Side-chain swaps in a minibinder against an archaeal FAD synthase

A loop tryptophan is the landmark of this site on FAD synthase from a Thermoproteota archaeon. The site also offers a helical phenylalanine flanked by basic residues, and a hydrophobic pocket. The binder is a 68-residue miniprotein with three helices. All structures and binding effects here are model predictions, not experimental findings.

Target sequence: MGKKVLVAGTFDILHPGHARMLQYAKKLAGNGGELVVVVARDENVKRFKGREPILPEEERVFLVSCLKPVDRAVLGDPGDPLAIIEREKPDIIALGYDQWPDEKWLRSELEKRSVRCQIVRLPKFGSPHDSSSEIVKQIVKIFCEERSLREG

Starting binder: SDEEKAERSEKDWQAKYAAIEAAGGDYDKKAELYKDLSADLLEEIETGDPAGQKLARWFLIELIFVYD

Structure prediction before any mutation:
């Protein structure tokens, strides 16, 4: 029987780690299931990280919605982060291997909001460019290395 | 003041998250750093003043949504 699976993240510069994670999450939903991806809003990312994402939220959510395993991509709630989970009522929340919070704490918070769902921790999906920040570092290295050679 | 304490805590938490991002594809290091950050946030939720508790709760929940 199909399940509604929810995954959340920034999804700034898409990379193979994103793709592998979302493919796995879609398999958790099963035949006839739905993968819903919640994309963080610009303001929340800026407050949390102290800097703006590379791509604005409307571009990030659009690109995620175009990924083959993704059935729906939506923006997070700007005020109450858990409100989108209450509205979507997923059967499963999938957390990345290294992602916090602890499942027990998250379940307690969701129970306060009368949300009953399974929490599943995903395996590692390693590759050399499995983070937006590593891709940005590589871009900077390439362009700064060229400029350094000219100055040097 | 309570606002100055909250601002310092927020900057400390942001710096810890920057270290998580700097770990890149090192999942084990990132998991360890996430747990360290979450422990700080949970302690503030438990023992902080009302302004700090509210901020820490927001940060802890947002770790779900601001994930790479």

Each mutant is made from and compared with the parent, the best design up to that point. Its swaps, always in the binder, are discarded unless it becomes the parent.

Mutant 1. Glutamate goes in place of Asp28, which hydrogen-bonds to target Tyr97 and pairs with target Lys124, and arginine in place of Lys35, which lies against target Trp100. The model's verdict on these swaps: probably a worse binder. Neither new residue holds a lasting contact. Both charges are conserved, so side-chain length and shape seem to matter at one or both positions.

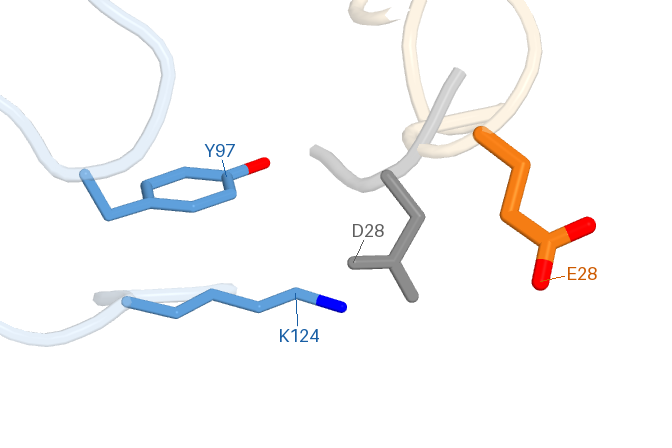
Glutamate in place of Asp28 beside target Tyr97 and Lys124, with the old side chain gray, the new one orange and target residues blue. Each close-up shows one of several predicted models, with close polar atoms joined by dashes; the discussion ignores those that don't recur across predictions.

Mutant 2. Histidine goes in place of Tyr17, serine in place of Glu21 and glutamate in place of Lys35. The old residues respectively cover target Phe48 and Lys49, form salt bridges to target Lys49 and Arg51, and touch target Trp100. Relative to the parent, the swaps are predicted to weaken the interaction. The model cannot place this mutant reliably, so lost charge pairing is only a possible cause.

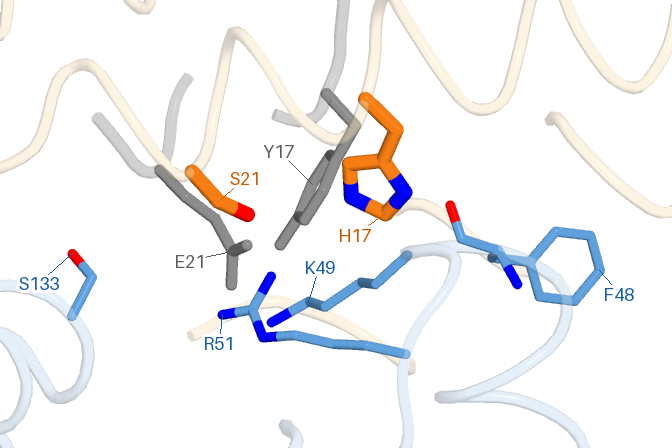
Serine in place of Glu21 and histidine in place of Tyr17, with target Phe48, Lys49, Arg51 and Ser133.

Mutant 3. Serine goes in place of Gln14, valine in place of Leu55 and leucine in place of Arg57. Gln14 hydrogen-bonds to the backbone of target Arg47, Leu55 grazes that arginine, and Arg57 pairs with target Glu109. Computed for these swaps: much weaker binding. No dependable binding mode emerges. Leucine cannot keep the salt bridge and serine may be too short for the hydrogen bond, but no swap is isolated.

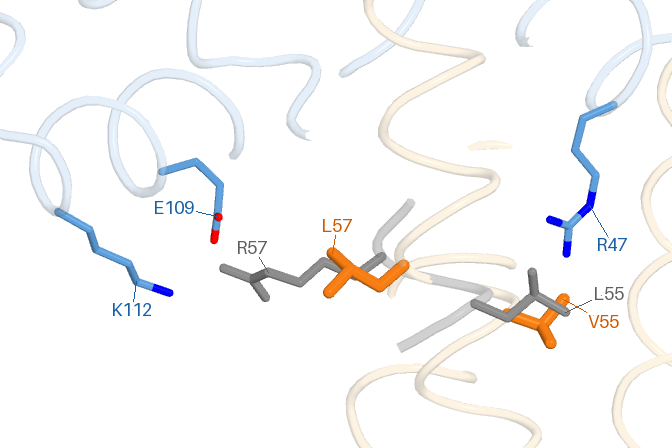
Leucine in place of Arg57 and valine in place of Leu55, overlaid on the parent's pose with target Arg47, Glu109 and Lys112.

Mutant 4. Leucine goes in place of Glu10, a first-helix residue that forms a salt bridge with target Arg47. The prediction for this swap: probably a far better binder. Leu10 only brushes the arginine, but binder Glu7 takes over the salt bridge and binder Gln14 settles against target Lys49. The benefit may be indirect, with leucine stabilizing the helix and leaving Arg47 to a better-placed acid. This mutant becomes the parent.

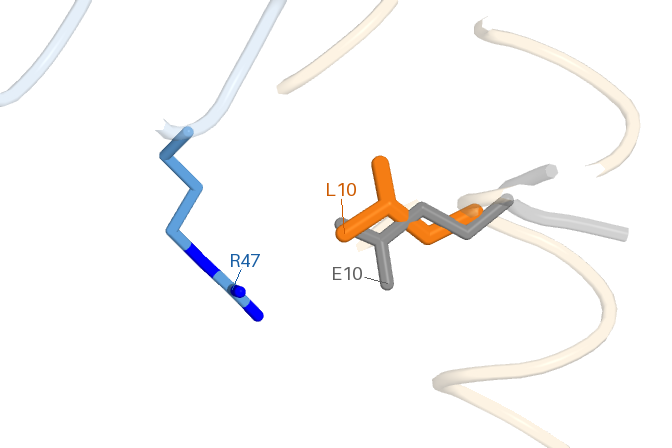
Leucine in place of Glu10, next to target Arg47.

Mutant 5. Lysine goes in place of Tyr34, whose ring rests against target Trp100 from the second helix. Relative to the parent, the swap makes the modelled interaction much weaker. Lys34 still reaches the tryptophan and hydrogen-bonds to the backbone of target Asp98, but binder Lys30 loses its salt bridge to that aspartate. A flexible, charged chain is probably a poor substitute for a broad aromatic face.

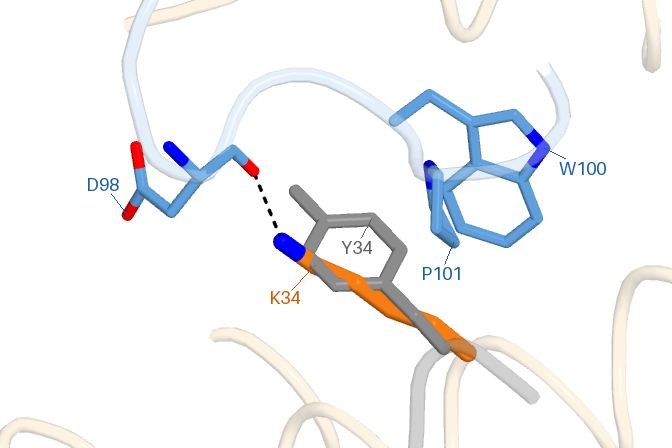
Lysine in place of Tyr34, with target Asp98, Trp100 and Pro101.

Mutant 6. Methionine goes in place of Ile61, which sits against target Pro81, Leu82 and Trp105. Aspartate goes in place of Glu62, which hydrogen-bonds to target Asn44 and touches target Phe48 and Pro81. Computed for the pair: much weaker binding. Met61 keeps the same neighbors, while Asp62 leaves Pro81 and pairs with target Arg47, which binder Glu7 releases. The shorter acid may compete for the arginine, though methionine could also contribute.

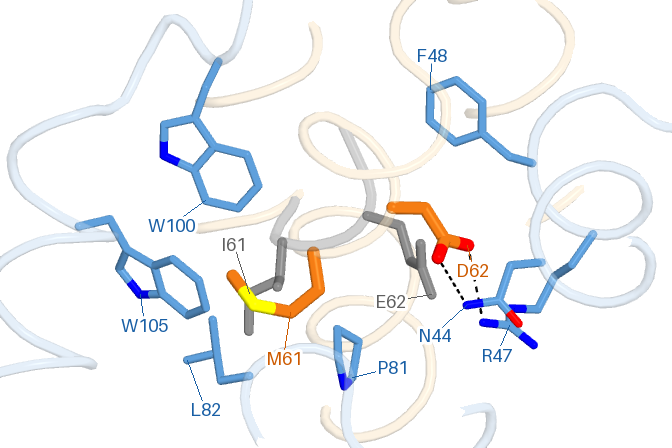
Methionine in place of Ile61 and aspartate in place of Glu62, with target Asn44, Arg47, Phe48, Pro81, Leu82 and Trp105.

Mutant 7. Leucine goes in place of Ile61, again facing target Pro81, Leu82 and Trp105. Histidine goes in place of Tyr67, which lies along target Gly96, Asp98 and Gln99 and hydrogen-bonds to the aspartate. The model's reading: probably a better binder. Leu61 keeps its partners, and His67 retains Gln99 and the backbone bond to target Thr10. Binder Tyr27, Lys30 and Ala31 now meet target Trp100, so repacking around that loop may explain the gain. Both swaps pass into the new parent.

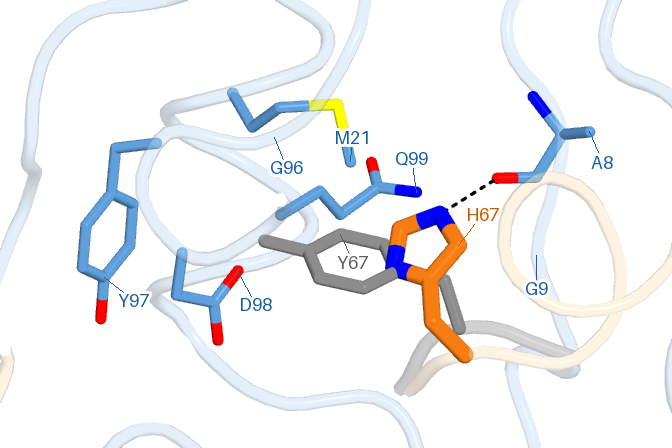
Histidine in place of Tyr67, with target Gly96, Tyr97, Asp98 and Gln99.

Mutant 8. Methionine goes in place of Ile64, a third-helix residue touching target Leu106. Relative to the parent, the predicted interaction is neither stronger nor weaker. Met64 extends to target Ile85 and Ile93, but binder Tyr27, Lys30 and Ala31 come away from target Trp100. The gains and losses may cancel, and Ile64 stays.

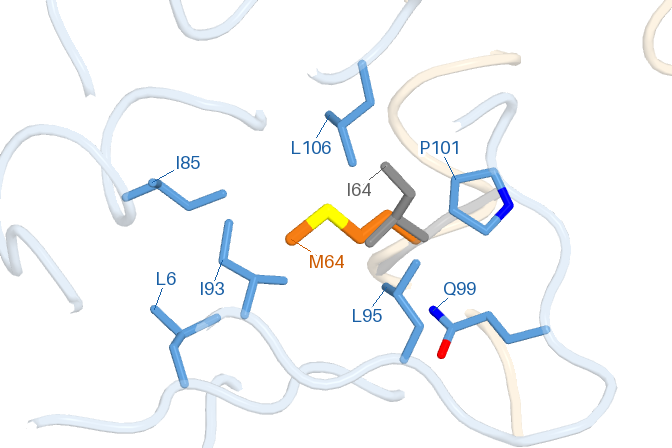
Methionine in place of Ile64, among target Ile85, Ile93, Gln99 and Leu106.

Mutant 9. Alanine goes in place of Tyr34, which now contacts target Gln99 and Trp100. Computed for this swap: weaker binding. Ala34 touches only the tryptophan, which binder Tyr27 and Lys30 no longer meet. Together with the lysine of mutant 5, this suggests that the ring itself helps seat the second helix on the loop.

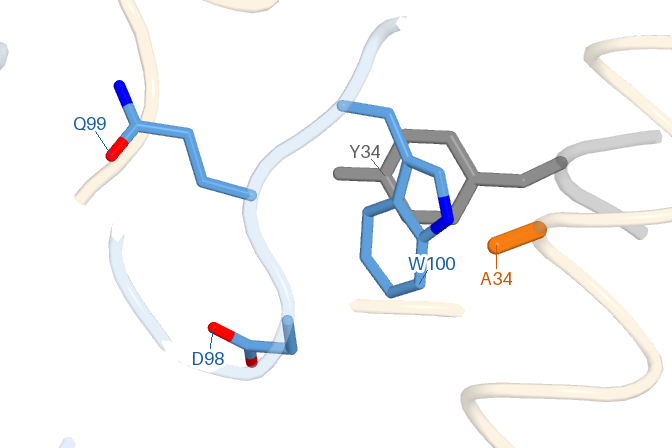
Alanine in place of Tyr34, with target Asp98, Gln99 and Trp100.

Mutant 10. Lysine goes in place of Ala51, phenylalanine in place of Trp58 and tyrosine in place of His67. Ala51 has no regular partner, Trp58 spans target Arg47, Phe48 and Pro81, and His67 touches target Gln99. The forecast for these swaps: probably a far worse binder. Lys51 finds no partner and Tyr67 recovers its earlier contacts. Phe58 meets target Asn44 and Arg47 but misses Phe48 and Pro81, making the smaller ring a plausible, unisolated cause.

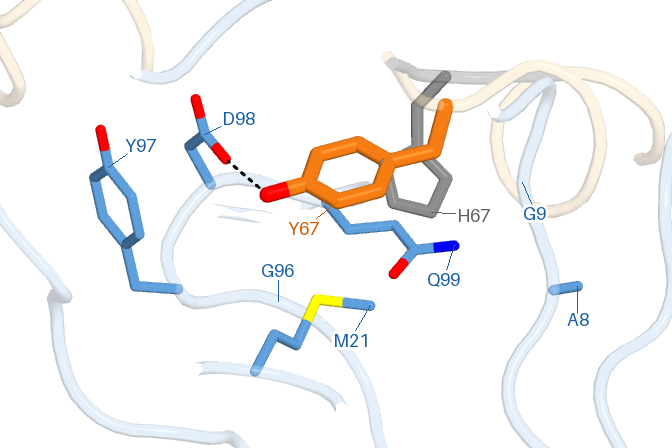
Tyrosine in place of His67, with target Gly96, Tyr97, Asp98 and Gln99.

Mutant 11. Aspartate goes in place of Glu7, the partner of target Arg47. Tryptophan goes in place of Phe65, which occupies the pocket formed by target Ala8, Val38, Pro81 and Ile85. Relative to the parent, the swaps are expected to weaken the interaction greatly. The modelled placement is too uncertain to yield contacts. The indole may be too large for the pocket, or the aspartate too short for its salt bridge.

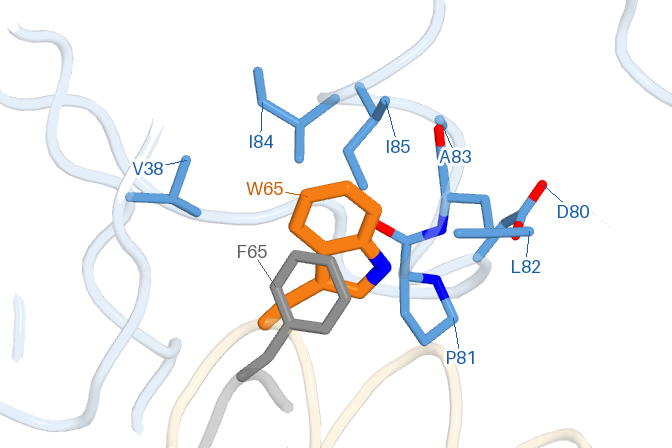
Tryptophan in place of Phe65, overlaid on the parent's pose with target Val38, Pro81, Ile84 and Ile85.

Mutant 12. Valine goes in place of Ala31, which touches target Trp100. Phenylalanine goes in place of Arg57, which lies on target Trp105 and pairs with target Glu109, close to the like-charged target Arg113. Computed for the pair: weaker binding. Val31 loses touch with the target, and Phe57 contacts Trp105 and Glu109 without a salt bridge. Either the missing charge or a branched residue disturbing the second helix could be responsible.

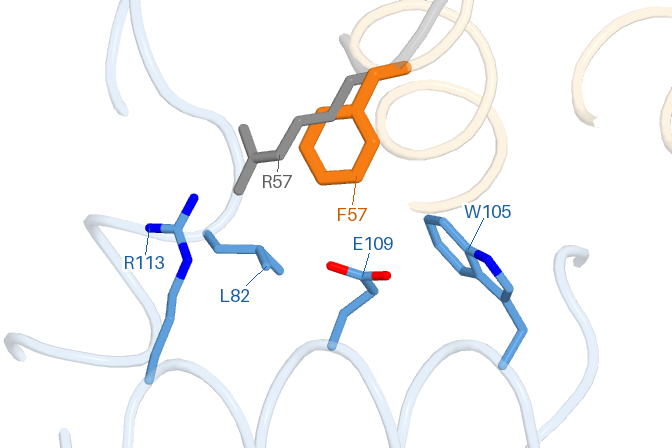
Phenylalanine in place of Arg57, with target Leu82, Trp105, Glu109 and Arg113.

Mutant 13. Phenylalanine goes in place of Trp13, isoleucine in place of Glu62 and tyrosine in place of Asp68. Trp13 makes no persistent contact, Glu62 touches target Phe48 and Pro81, and the terminal Asp68 hydrogen-bonds to target His15 and Ser132. The model's assessment: probably a better binder. Phe13 remains off the interface, while Ile62 adds target Asn44 to its neighbors. Tyr68 nestles against target Met21, Gly96 and Gln99, hydrogen-bonding to target Asp98 and the backbone of target Tyr97. Fuller packing at positions 62 and 68 may share the credit, and all three swaps enter the new parent.

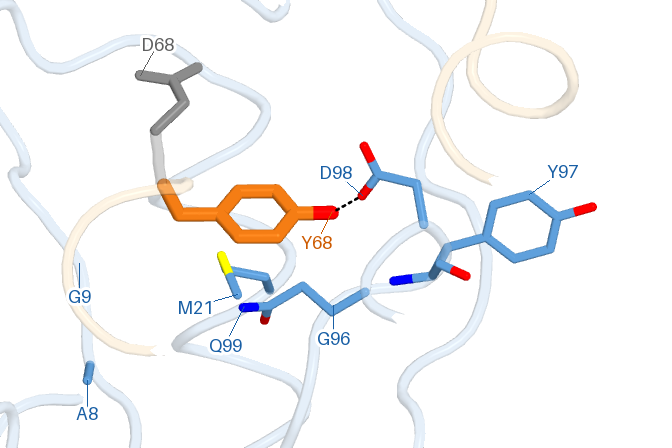
Tyrosine in place of Asp68, with target Met21, Gly96, Tyr97, Asp98 and Gln99.

Mutant 14. Arginine goes in place of both Gln14 and Phe59, and methionine in place of Ile64. Gln14 bonds to the backbone of target Arg47 and touches target Lys49, Phe59 meets target Phe48, and Ile64 meets target Leu106. Relative to the parent, the computed interaction is much weaker. Arg14 adds a bond to the Phe48 backbone and Met64 adds target Pro101, but Arg59 only skims Phe48. Since Met64 was neutral earlier, the likelier causes are lost aromatic packing and positive charge beside a basic patch.

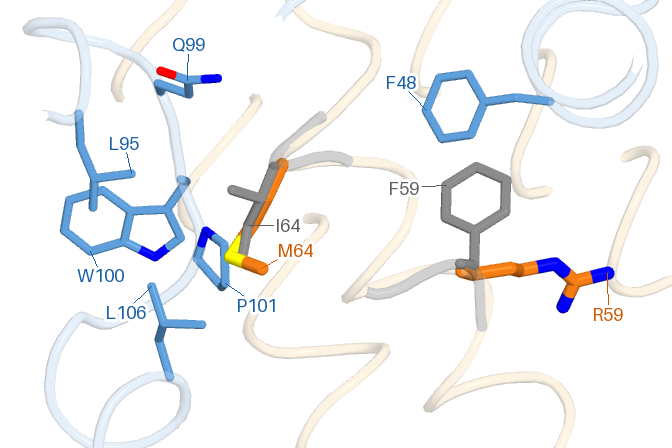
Methionine in place of Ile64 and arginine in place of Phe59, with target Phe48, Pro101 and Leu106.

Mutant 15. Histidine goes in place of Glu21, glutamate in place of Asp28 and isoleucine in place of Leu60. The old residues respectively pair with target Lys49 and Arg51, engage target Tyr97 and Lys124, and touch target Trp105. Computed for these swaps: much weaker binding. His21 merely grazes target Ser133, and Glu28 again finds no stable partner. Ile60 adds target Trp100 and Pro101, which apparently cannot offset the lost salt bridges.

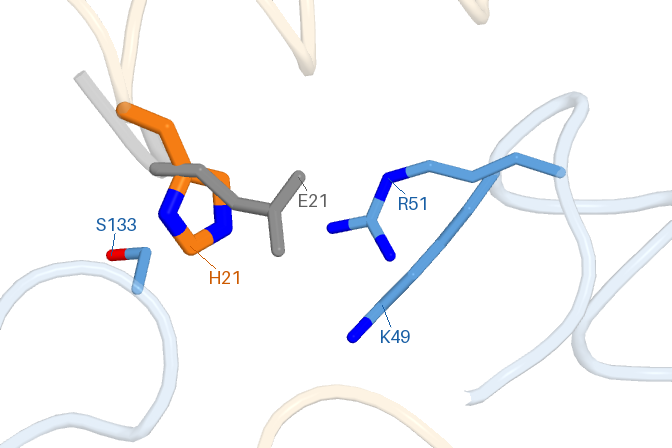
Histidine in place of Glu21, with target Lys49, Arg51 and Ser133.

Mutant 16. Arginine alone goes in place of Gln14, which bonds to the backbone of target Arg47 and rests on target Lys49. The prediction for this swap: probably a worse binder. Arg14 keeps those contacts and adds target Phe48 and Gly50, but binder Tyr17 leaves Lys49. A long cation may crowd this already positive patch. The milder penalty suggests that Arg14 explains only part of the loss in mutant 14.

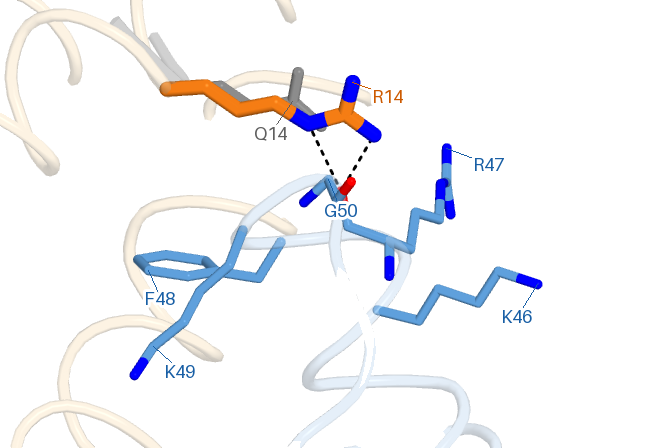
Arginine in place of Gln14, with target Arg47, Phe48, Lys49 and Gly50.

Mutant 17. Serine goes in place of Glu21, the partner of target Lys49 and Arg51, and phenylalanine in place of Leu63, which touches target Phe48. Relative to the parent, the swaps are predicted to weaken the interaction sharply. Phe63 extends to target Gln99 and Trp100, whereas Ser21 is left without a partner. Every mutant lacking Glu21 fares worse, which points to its charge, although none changes that residue alone.

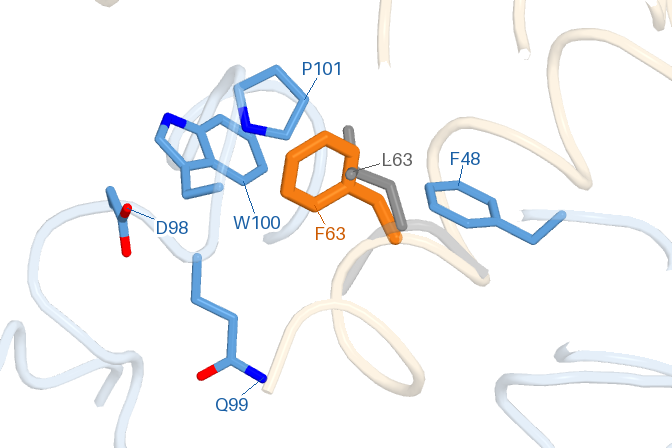
Phenylalanine in place of Leu63, with target Phe48, Gln99 and Trp100.

Mutant 18. Arginine goes in place of Tyr27, which contacts target Tyr97, Asp98, Lys124 and Asp130. Tyrosine goes in place of Phe65, in the pocket beside target Val38 and Ile85. Computed for the pair: much weaker binding. Arg27 keeps only Tyr97, and neighboring binder Asp28 loses its polar contacts. Tyr65 hydrogen-bonds to the backbone of target Pro81 but leaves Ile85. Losing the ring at 27 and burying a hydroxyl at 65 could each be costly.

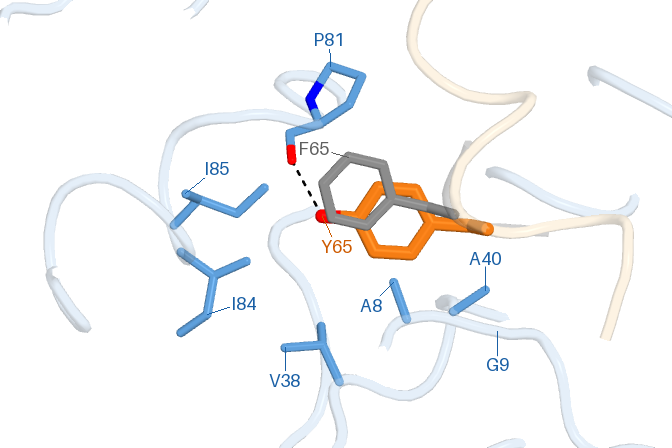
Tyrosine in place of Phe65, with target Ala8, Val38, Ala40, Pro81 and Ile85.

Mutant 19. Glutamine goes in place of Ala18, which has no consistent partner, and lysine in place of Leu42, which lies against target Asp102 and Trp105. The model's verdict: probably a far worse binder. Gln18 hydrogen-bonds to the backbone of target Lys49, and Lys42 pairs with Asp102 while touching target Trp100 and Trp105. These contacts do not explain the loss, though binder Tyr27 does pull away from target Asp98 and Asp130.

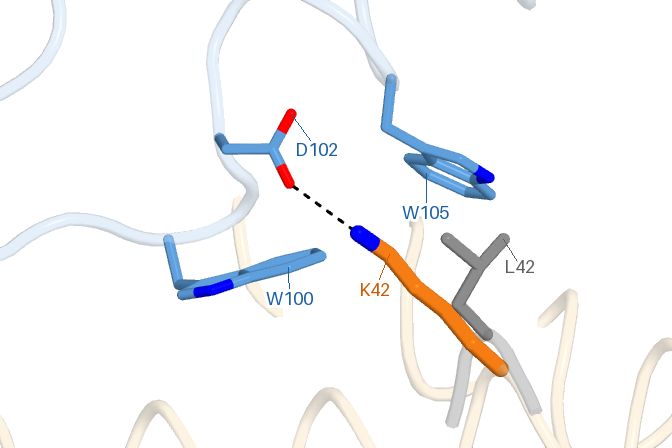
Lysine in place of Leu42, with target Trp100, Asp102 and Trp105.

The best design overall is mutant 13, which carries Leu10, Phe13, Leu61, Ile62, His67 and Tyr68. It is predicted to bind far better than the starting binder, and its interface is modelled with confidence.

Final binder: SDEEKAERSLKDFQAKYAAIEAAGGDYDKKAELYKDLSADLLEEIETGDPAGQKLARWFLLILIFVHY

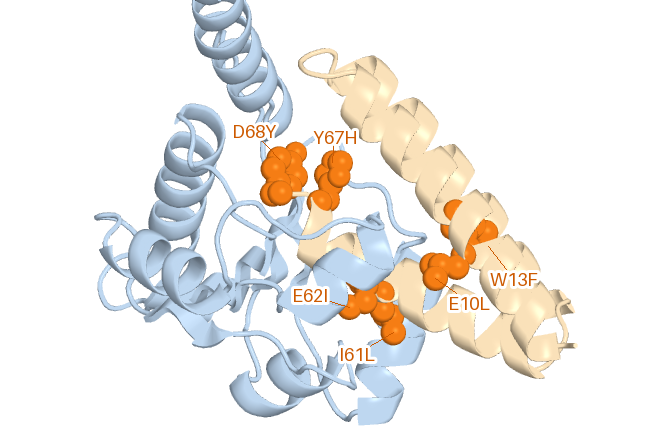
The final complex, with the target pale blue, the binder pale orange and side chains that differ from the start as orange spheres.

The predictions favor a hydrophobic third helix, with binder Phe65 in the target pocket, Leu61 against target Leu82 and Trp105, and Trp58, Phe59 and Ile62 around target Phe48. Position 64 accepts isoleucine or methionine. Along the target loop from Gly96 to Trp100, they favor rings at binder positions 27, 34, 67 and 68. Around these, binder Glu7 pairs with target Arg47, Glu21 with target Lys49 and Arg51, Asp28 with target Lys124, and Arg57 with target Glu109. Binder position 10 does better with leucine than glutamate, and position 14 with glutamine than arginine.

The clearest things to avoid are lysine or alanine in place of Tyr34 and arginine at 14. Mutants with several swaps also argue, less directly, against removing Glu21 or Arg57, lengthening Asp28, shrinking Trp58, and putting a larger or more polar ring at 65. An added salt bridge or hydrogen bond does not by itself improve predicted binding, and often comes with contacts lost elsewhere.